# An antibody Fv against a polymerase nucleotidyl transferase domain-containing protein

Our starting design was an antibody Fv that sat across a mostly helical face of its target, a polymerase nucleotidyl transferase domain-containing protein from unclassified Bacteroidota.

The target: MDEILLNTNKIVLGQVKSALEKTFKHEIKDVILFGSRAKGNANKYSDYDILLILNKDQYDWKYKHKIMGVIYDIELEKNVYIDIHILSEHELKNTLRGTQQIFTSAVKHGVYA

The starting Fv: VH: QVQLVQSGAEVKKPGSSVKVSCKASGGSLNRFGISWVRQAPGQGLEWMGWIIRSYGTTNYAQKFQGRVIITADESSNTAYMELNSLKSEDTAVYYCAKLNVLVLSPELLPFGPTADIWGQGTMVTVSS VL: DIVLTQTPLSLPVSLGDQASISCRSSQSVVDSNGDTWLHWYLQKPGQSPKLLIYKVSKRYSGVPDRFSGSGSGTDFTLKISRVEAEDLGVYFCSQLDNDSRITFGAGTKLELK

Co-folded model of the target and the binder:
């Protein structure tokens, strides 16, 4: 695995977490990189597949819109492409959505910020 | 990063049509939109329209409504702009530009598209 | 349609000067979410336009901090703190209206005295 690309992935992942925590504080539980960049088969142009785990049990479209605004700005400011997936801790543990393999795999094998 | 490569220069006669292609690499047309902007020699930028495949929508500048057709082929990752009934004043460089958008549900207001990455431009000359 | 009026149309400078370019819209460019989709582009001779500033004041990836944008309502300004040779060219403002239609200002040519 390219050490420069791995370091770049961690820097971007940390920037995403930092930007989200600046606005949402403790409501951000985990920011997890998964997909090709986490598996080591990406190039520098590959998407950042990111799972965001929230401490909140419920959130509405306005809350989601604010999160997406932070991601929008990072994409333009860092010239990166982010595919963000949002899941509450409640959804992860207590709903059928949390059982999907994409999310369970990301939680178990992903790179935590 | 995304790169946009446009088809080559064209010389056209008045009354004919032109179809300019814009092939994307480094990203998928189902993740961003494509805007078309033209620039006549020595003049400013004139927006023609955009297509955002993820929204299922196309939007045209009023001036070009009925003359321009903007499409995208996801399988070839290529957008197209076709301009019909060409006139000498349509002589211009035609640019495609990537629109940064977020994929949102239909119930949410979309973020405003921002043109960040531009193709190299395609010169279209209309002369008799 | 919203009309963007740029002043001046031509701005002669010496290298190292401060430069200021105005963009005035015929009506408010604030969307229903409170976002202002007013952007600035630079087009160097023989080149495609390049994004400099998006959403009034945010610098695009790789844009030096000598570029700054400001404004609100209908009046917007791009400033260059110390003009360098690479900054010469034509500056355009652009906006997105409530129907998601884009318009551009006529451009301001930044050129040497």
């Amino acid at each position: 695995m390219d050490e420069i690309l791995l370091n770049t992935n961690k820097i971007v992942l940390g920037q995403v977490k930092s930007a989200l925590e600046k606005t949402f504080k403790h409501e951000i539980k985990d920011v997890i990189l998964f997909g090709s960049r986490a598996k080591g088969n990406a190039n520098k142009y590959s998407d950042y597949d990111i799972l965001l785990i929230l401490n909140k049990d419920q959130y509405d479209w306005k809350y989601k819109h604010k999160i997406m605004g932070v991601i929008y700005d990072i994409e333009l400011e860092k010239n990166v492409y982010i595919d963000i997936h949002i899941l509450s801790e409640h959804e992860l543990k207590n709903t059928l959505r949390g059982t999907q393999q994409i999310f369970t795999s990301a939680v178990k094998h992903g790179v935590y910020a | 990063q995304v790169q946009l490569v446009q088809s080559g220069a064209e010389v056209k006669k008045p009354g004919s049509s032109v179809k300019v292609s814009c092939k994307a690499s480094g990203g998928s047309l189902n993740r961003f939109g494509i805007s078309w902007v033209r620039q006549a020699p020595g003049q400013g930028l004139e927006w023609m329209g955009w297509i955002i495949r993820s929204y299922g929508t196309t939007n045209y500048a009023q001036k070009f409504q009925g003359r321009v057709i903007i499409t995208a082929d996801e399988s070839s990752n290529t957008a197209y702009m076709e301009l019909n009934s060409l006139k000498s004043e349509d002589t211009a460089v035609y640019y495609c530009a990537k629109l940064n958008v977020l994929v949102l549900s239909p119930e949410l207001l979309p973020f405003g598209p921002t043109a960040d990455i531009w193709g190299q431009g395609t010169m279209v000359t209309v002369s008799s | 349609d919203i009309v963007l009026t740029q002043t001046p149309l031509s701005l002669p400078v010496s290298l190292g000067d401060q430069a200021s370019i105005s963009c005035r819209s015929s009506q408010s460019v604030v969307d229903s979410n409170g976002d202002t989709w007013l952007h600035w582009y630079l087009q160097k001779p023989g080149q495609s336009p390049k994004l400099l500033i998006y959403k009034v004041s945010k610098r695009y990836s790789g844009v030096p901090d000598r570029f700054s944008g400001s404004g609100s309502g209908t009046d917007f300004t791009l400033k260059i703190s110390r003009v360098e040779a690479e900054d010469l060219g034509v500056y355009f403002c652009s906006q997105l209206d409530n129907d998601s239609r884009i318009t551009f200002g006529a451009g301001t040519k930044l050129e040497l005295k």

Every structure and binding outcome here was predicted by a model, not measured. Numbering runs sequentially along each chain, without an antibody scheme.

CDR-H3 lay over target M68, Y72 and L76. Beside it, VL K55 and K58 formed salt bridges with target D73, while VH R31 reached a target loop at D47.

## VH R53->L / VH F111->Y / VL S61->K

With these three replacements, predicted affinity increased, and the mutant became our baseline. VH Y111, in CDR-H3, kept target H65, G69 and Y72 but let go of M68. VL K61, in the framework, lay against target E77 as serine had, perhaps adding a favorable charge. Neither residue at VH 53, in CDR-H2, made a lasting contact. No single replacement could be credited.

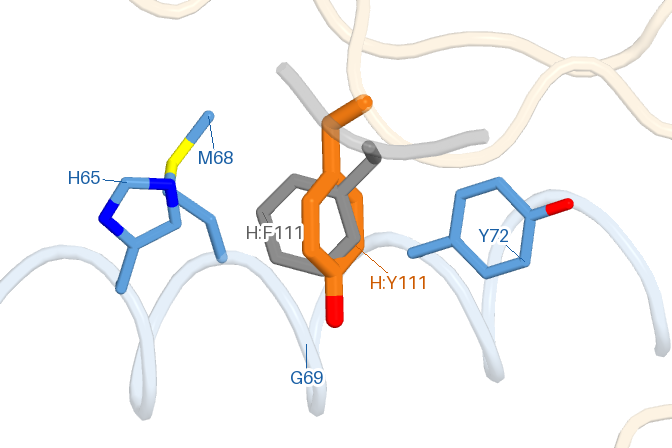
VH F111->Y beside target H65, M68, G69 and Y72, with the old side chain gray, the new orange and the target blue. Only one of the repeated predictions is pictured each time, with dashes for its possible hydrogen bonds; some don't hold up in repeat predictions, and the text doesn't count them.

## VH R31->G / VH L102->W / VL Y60->D

Computed binding went down sharply, and no reliable pose emerged. In the baseline, VH R31 had paired with target D47, VH L102 had covered target M68 and Y72, and VL Y60 had rested on target L76. Losing a salt bridge, crowding a hydrophobic patch or putting charge beside leucine could each have hurt.

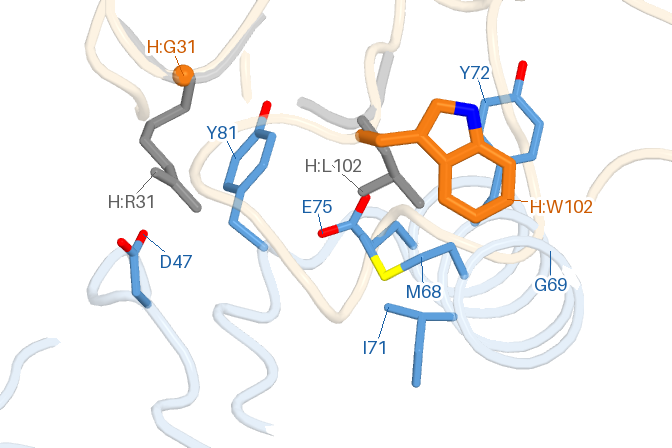
VH L102->W and R31->G, laid onto the baseline pose, near target D47, M68, Y72 and Y81.

## VL N33->E / VL Y60->W

This pair ranked far lower, and the model could not place it with confidence. VL N33, in CDR-L1, had touched target H65, and framework VL Y60 had touched target L76. Possibly the added charge or the bulkier ring fitted poorly.

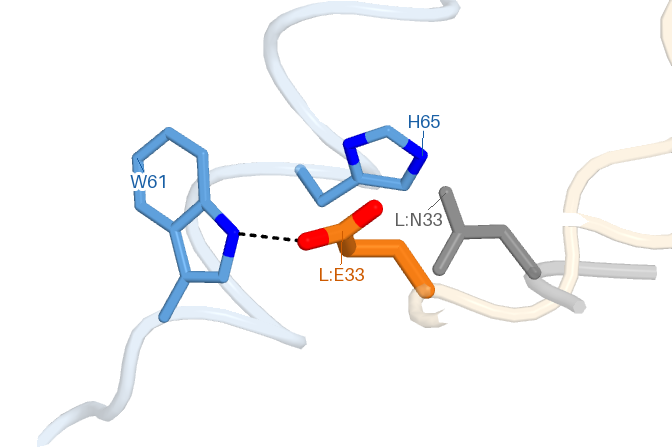
VL N33->E beside target W61 and H65.

## VL Y54->F / VL Y60->E

Replacing both tyrosines greatly decreased predicted affinity and left the pose uncertain. VL Y54, in CDR-L2, had hydrogen-bonded to target E77, which a phenylalanine side chain cannot do. Both rings had also leaned on target L76, probably a poor partner for glutamate.

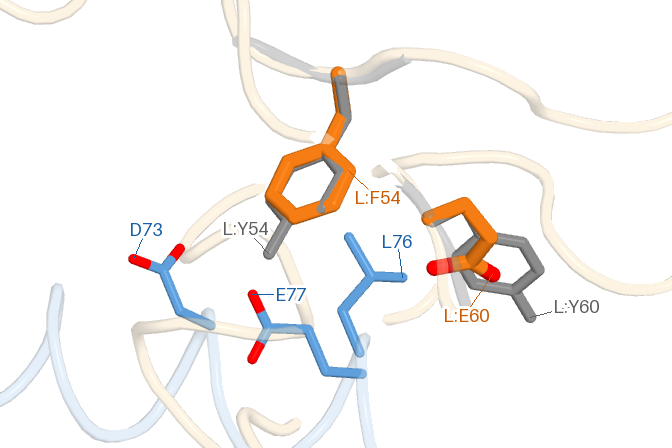
VL Y54->F and Y60->E, laid onto the baseline pose, near target D73, L76 and E77.

## VH L102->P

Proline at this CDR-H3 position was predicted to bind more weakly. It kept target M68 but lost Y72, suggesting that leucine's reach mattered, though proline also constrains the backbone. Other loop residues gained contacts without making up the difference, and VL K55 lost its salt bridge to target D73.

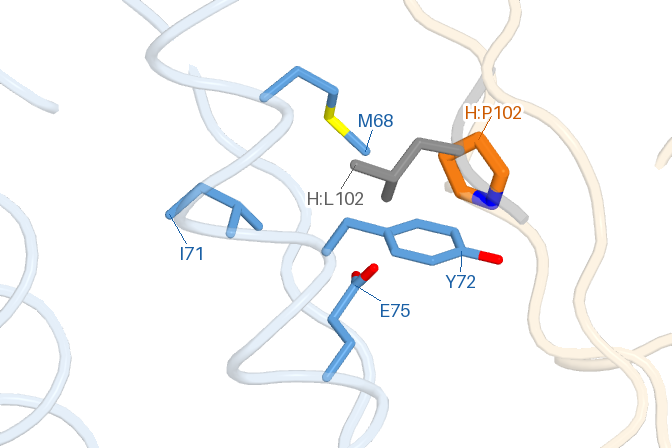
VH L102->P beside target M68, I71, Y72 and E75.

## VH N100->I / VH Y111->W / VH I117->A

This CDR-H3 mutant was far inferior by the score, with no trustworthy pose to inspect. VH N100 had nestled against target Y72 and L76, and VH Y111 against target H65, G69 and Y72, while VH I117 had only grazed target N79. A branched side chain or larger ring may have disturbed the fit.

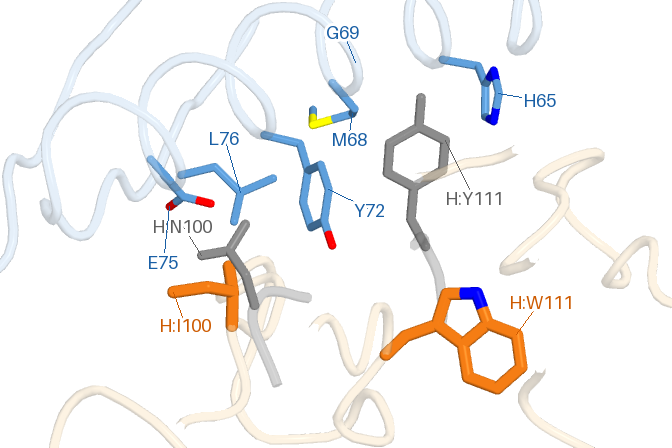
VH N100->I and Y111->W near target H65, G69, Y72 and L76.

## VH G26->S

Serine here in CDR-H1 left computed binding about level. It settled against target Y45, which glycine had only brushed, but this peripheral contact apparently added little. The baseline stayed.

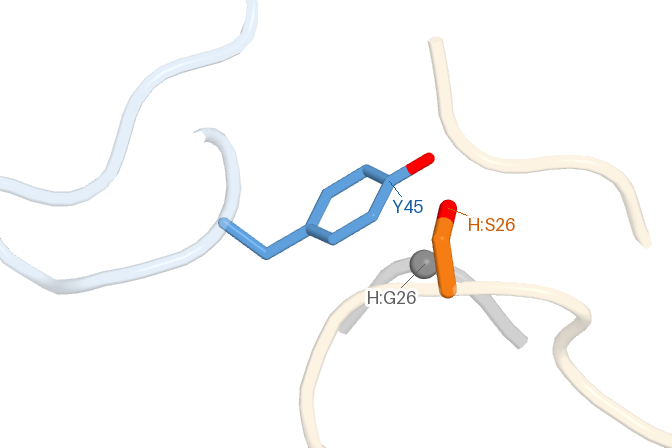
VH G26->S beside target Y45.

## VH F32->W

Enlarging this CDR-H1 ring made little difference to the ranking, and the replacement was not kept. Although VH F32 had touched target Y81 in the starting design, neither ring held a steady contact in this comparison.

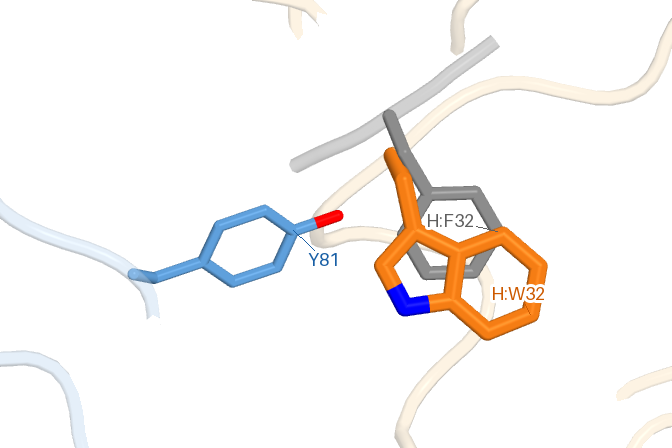
VH F32->W near target Y81.

## VH L104->I / VH P113->F

This CDR-H3 pair was predicted to bind more tightly and became the baseline. Where leucine had met only target M68, VH I104 also reached W61, K64 and H65, with a backbone hydrogen bond to K64. VH S105 bonded to target K64 too, and VH Y111 traded its packing for a hydrogen bond to target H65.

VH F113, like the proline, hardly reached target Y72. Still, removing a proline can reshape a loop, so either replacement might have driven the shift.

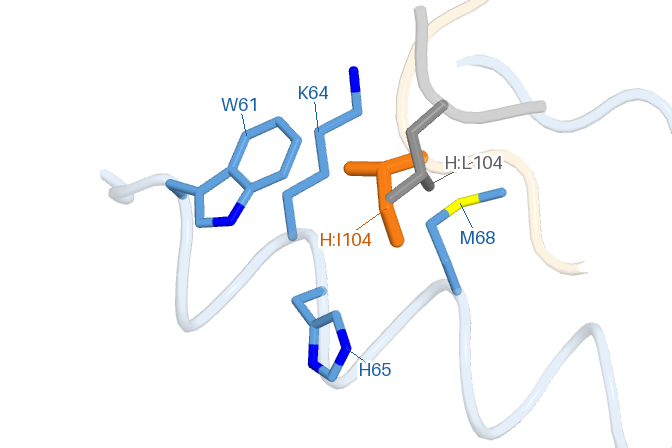
VH L104->I beside target W61, K64, H65 and M68.

## VH I104->Y / VH Y111->P / VL N33->L

Predicted affinity was essentially unchanged, so the baseline stood. VH Y104 touched only target H65, hydrogen-bonding to it, and VL L33 lay against that histidine as asparagine had. VH P111 made no stable contact. The bonds to target K64 vanished at no evident cost, so we should hesitate to call them essential.

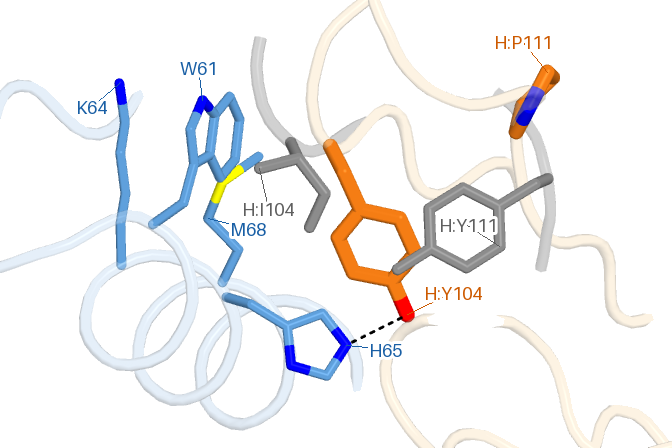
VH I104->Y and Y111->P near target W61, K64, H65 and M68.

## VH D116->N

Computed binding went up with this lone CDR-H3 replacement, which was carried forward. Aspartate had scarcely met target L76. Asparagine packed against it and hydrogen-bonded to both its backbone and target N79. VH K98 also gained a bond to target N79, and VL K55 a salt bridge to target D73.

Why might so small a change help? An amide can donate hydrogen bonds where a carboxylate cannot, and shedding negative charge probably suited this acidic stretch of the target.

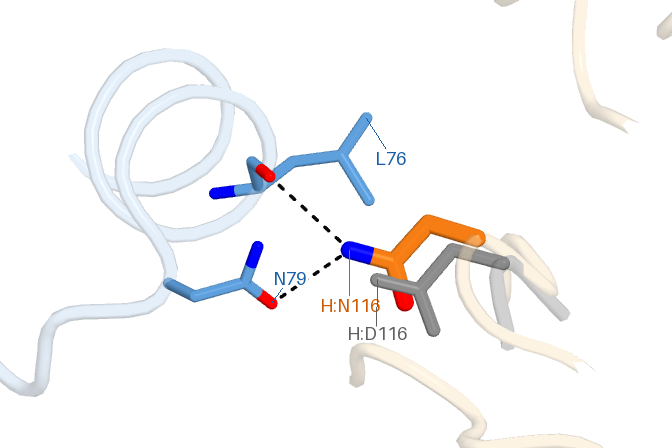
VH D116->N beside target L76 and N79.

## VH L102->E / VL R59->G / VL Y60->K

These replacements ranked far below the baseline and gave no dependable pose. Charges replaced VH L102, which had covered target M68 and Y72, and VL Y60, which had covered target L76 and E77, plausibly spoiling hydrophobic packing. Framework VL R59 had only skimmed target E77.

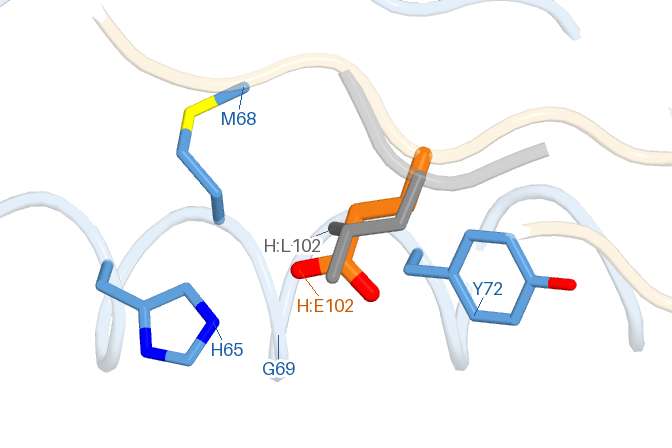
VH L102->E near target H65, M68, G69 and Y72.

## VH V101->W / VH V103->I / VL D35->H

Here predicted affinity decreased steeply. Both CDR-H3 positions remained marginal contacts, while histidine in CDR-L1 lost the hydrogen bond from VL D35 to target H65. Backbone bonds from VH N100 to target Y72 and VH I104 to target K64 also disappeared. The loop may have shifted, but the cause was not isolated.

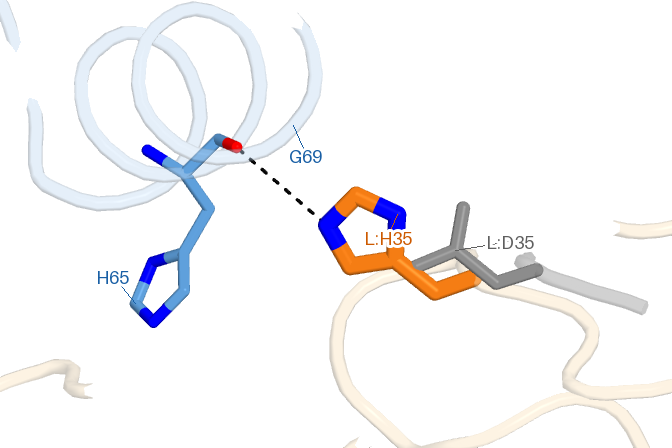
VL D35->H beside target H65 and G69.

## VH L108->F / VH Y111->R

By the score, this mutant roughly matched the baseline, which stayed. VH F108 lay on target W61 as leucine had, suggesting room for either hydrophobic side chain. Arginine gave up tyrosine's bond to target H65 and found no steady partner.

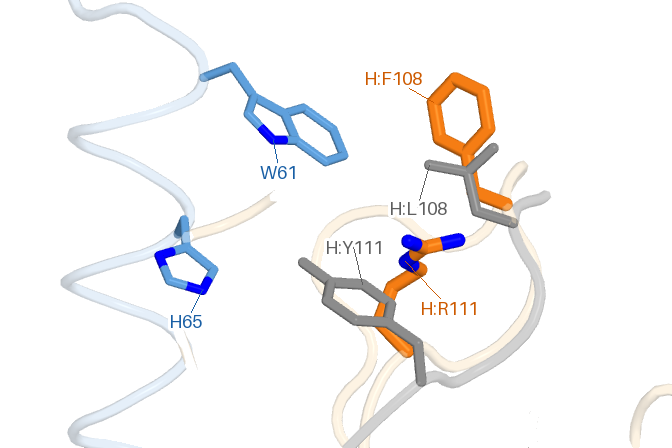
VH L108->F and Y111->R near target W61 and H65.

## VH Y111->F

Restoring phenylalanine left computed binding about the same, and tyrosine was retained. Without its hydroxyl, the ring lost the bond to target H65 and rested on W61 instead. The salt bridge from VL K55 to target D73 also went, so neither interaction seemed indispensable.

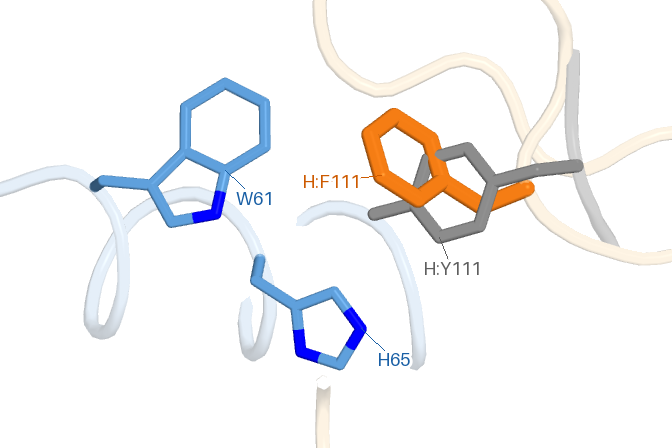
VH Y111->F beside target W61 and H65.

## The final design and what the predictions favored

The best design carried VH R53->L / L104->I / F111->Y / P113->F / D116->N and VL S61->K. It ranked far higher than the start, with a confidently predicted interface.

Its sequence: VH: QVQLVQSGAEVKKPGSSVKVSCKASGGSLNRFGISWVRQAPGQGLEWMGWIILSYGTTNYAQKFQGRVIITADESSNTAYMELNSLKSEDTAVYYCAKLNVLVISPELLPYGFTANIWGQGTMVTVSS VL: DIVLTQTPLSLPVSLGDQASISCRSSQSVVDSNGDTWLHWYLQKPGQSPKLLIYKVSKRYKGVPDRFSGSGSGTDFTLKISRVEAEDLGVYFCSQLDNDSRITFGAGTKLELK

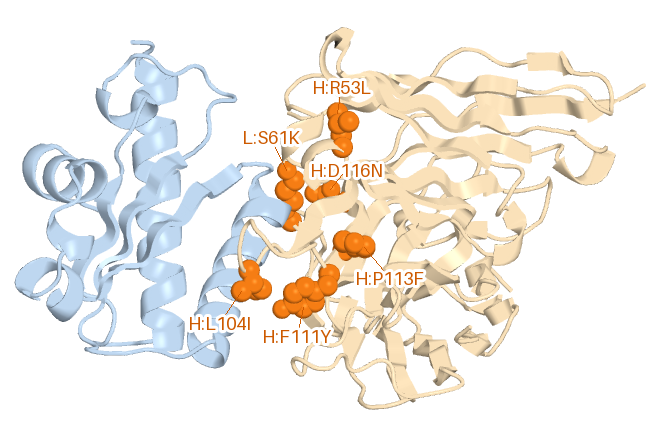
The final complex, with the target pale blue, the binder pale orange and side chains that differ from the start as orange spheres.

So what did this target want? The predictions favored hydrophobic cover for target M68, Y72 and L76, supplied by leucine at VH 102 and aromatic rings at VL 37, 54 and 60. Around that core, VL lysines faced target D73 and E77, and VH R31 met target D47. The clearest single lesson was a neutral amide at VH 116. Isoleucine at VH 104 and phenylalanine at VH 113 were favored as a pair, while VH 26, 32 and 108 tolerated the replacements tried, and VH 111 tolerated several.

The predictions argued against proline at VH 102 and, less directly, against charge or bulk there. Every mutant that replaced VL Y60, VL D35, VH R31 or VH N100 ranked far lower. Each carried other replacements too, so keeping those residues is a precaution rather than a proven rule.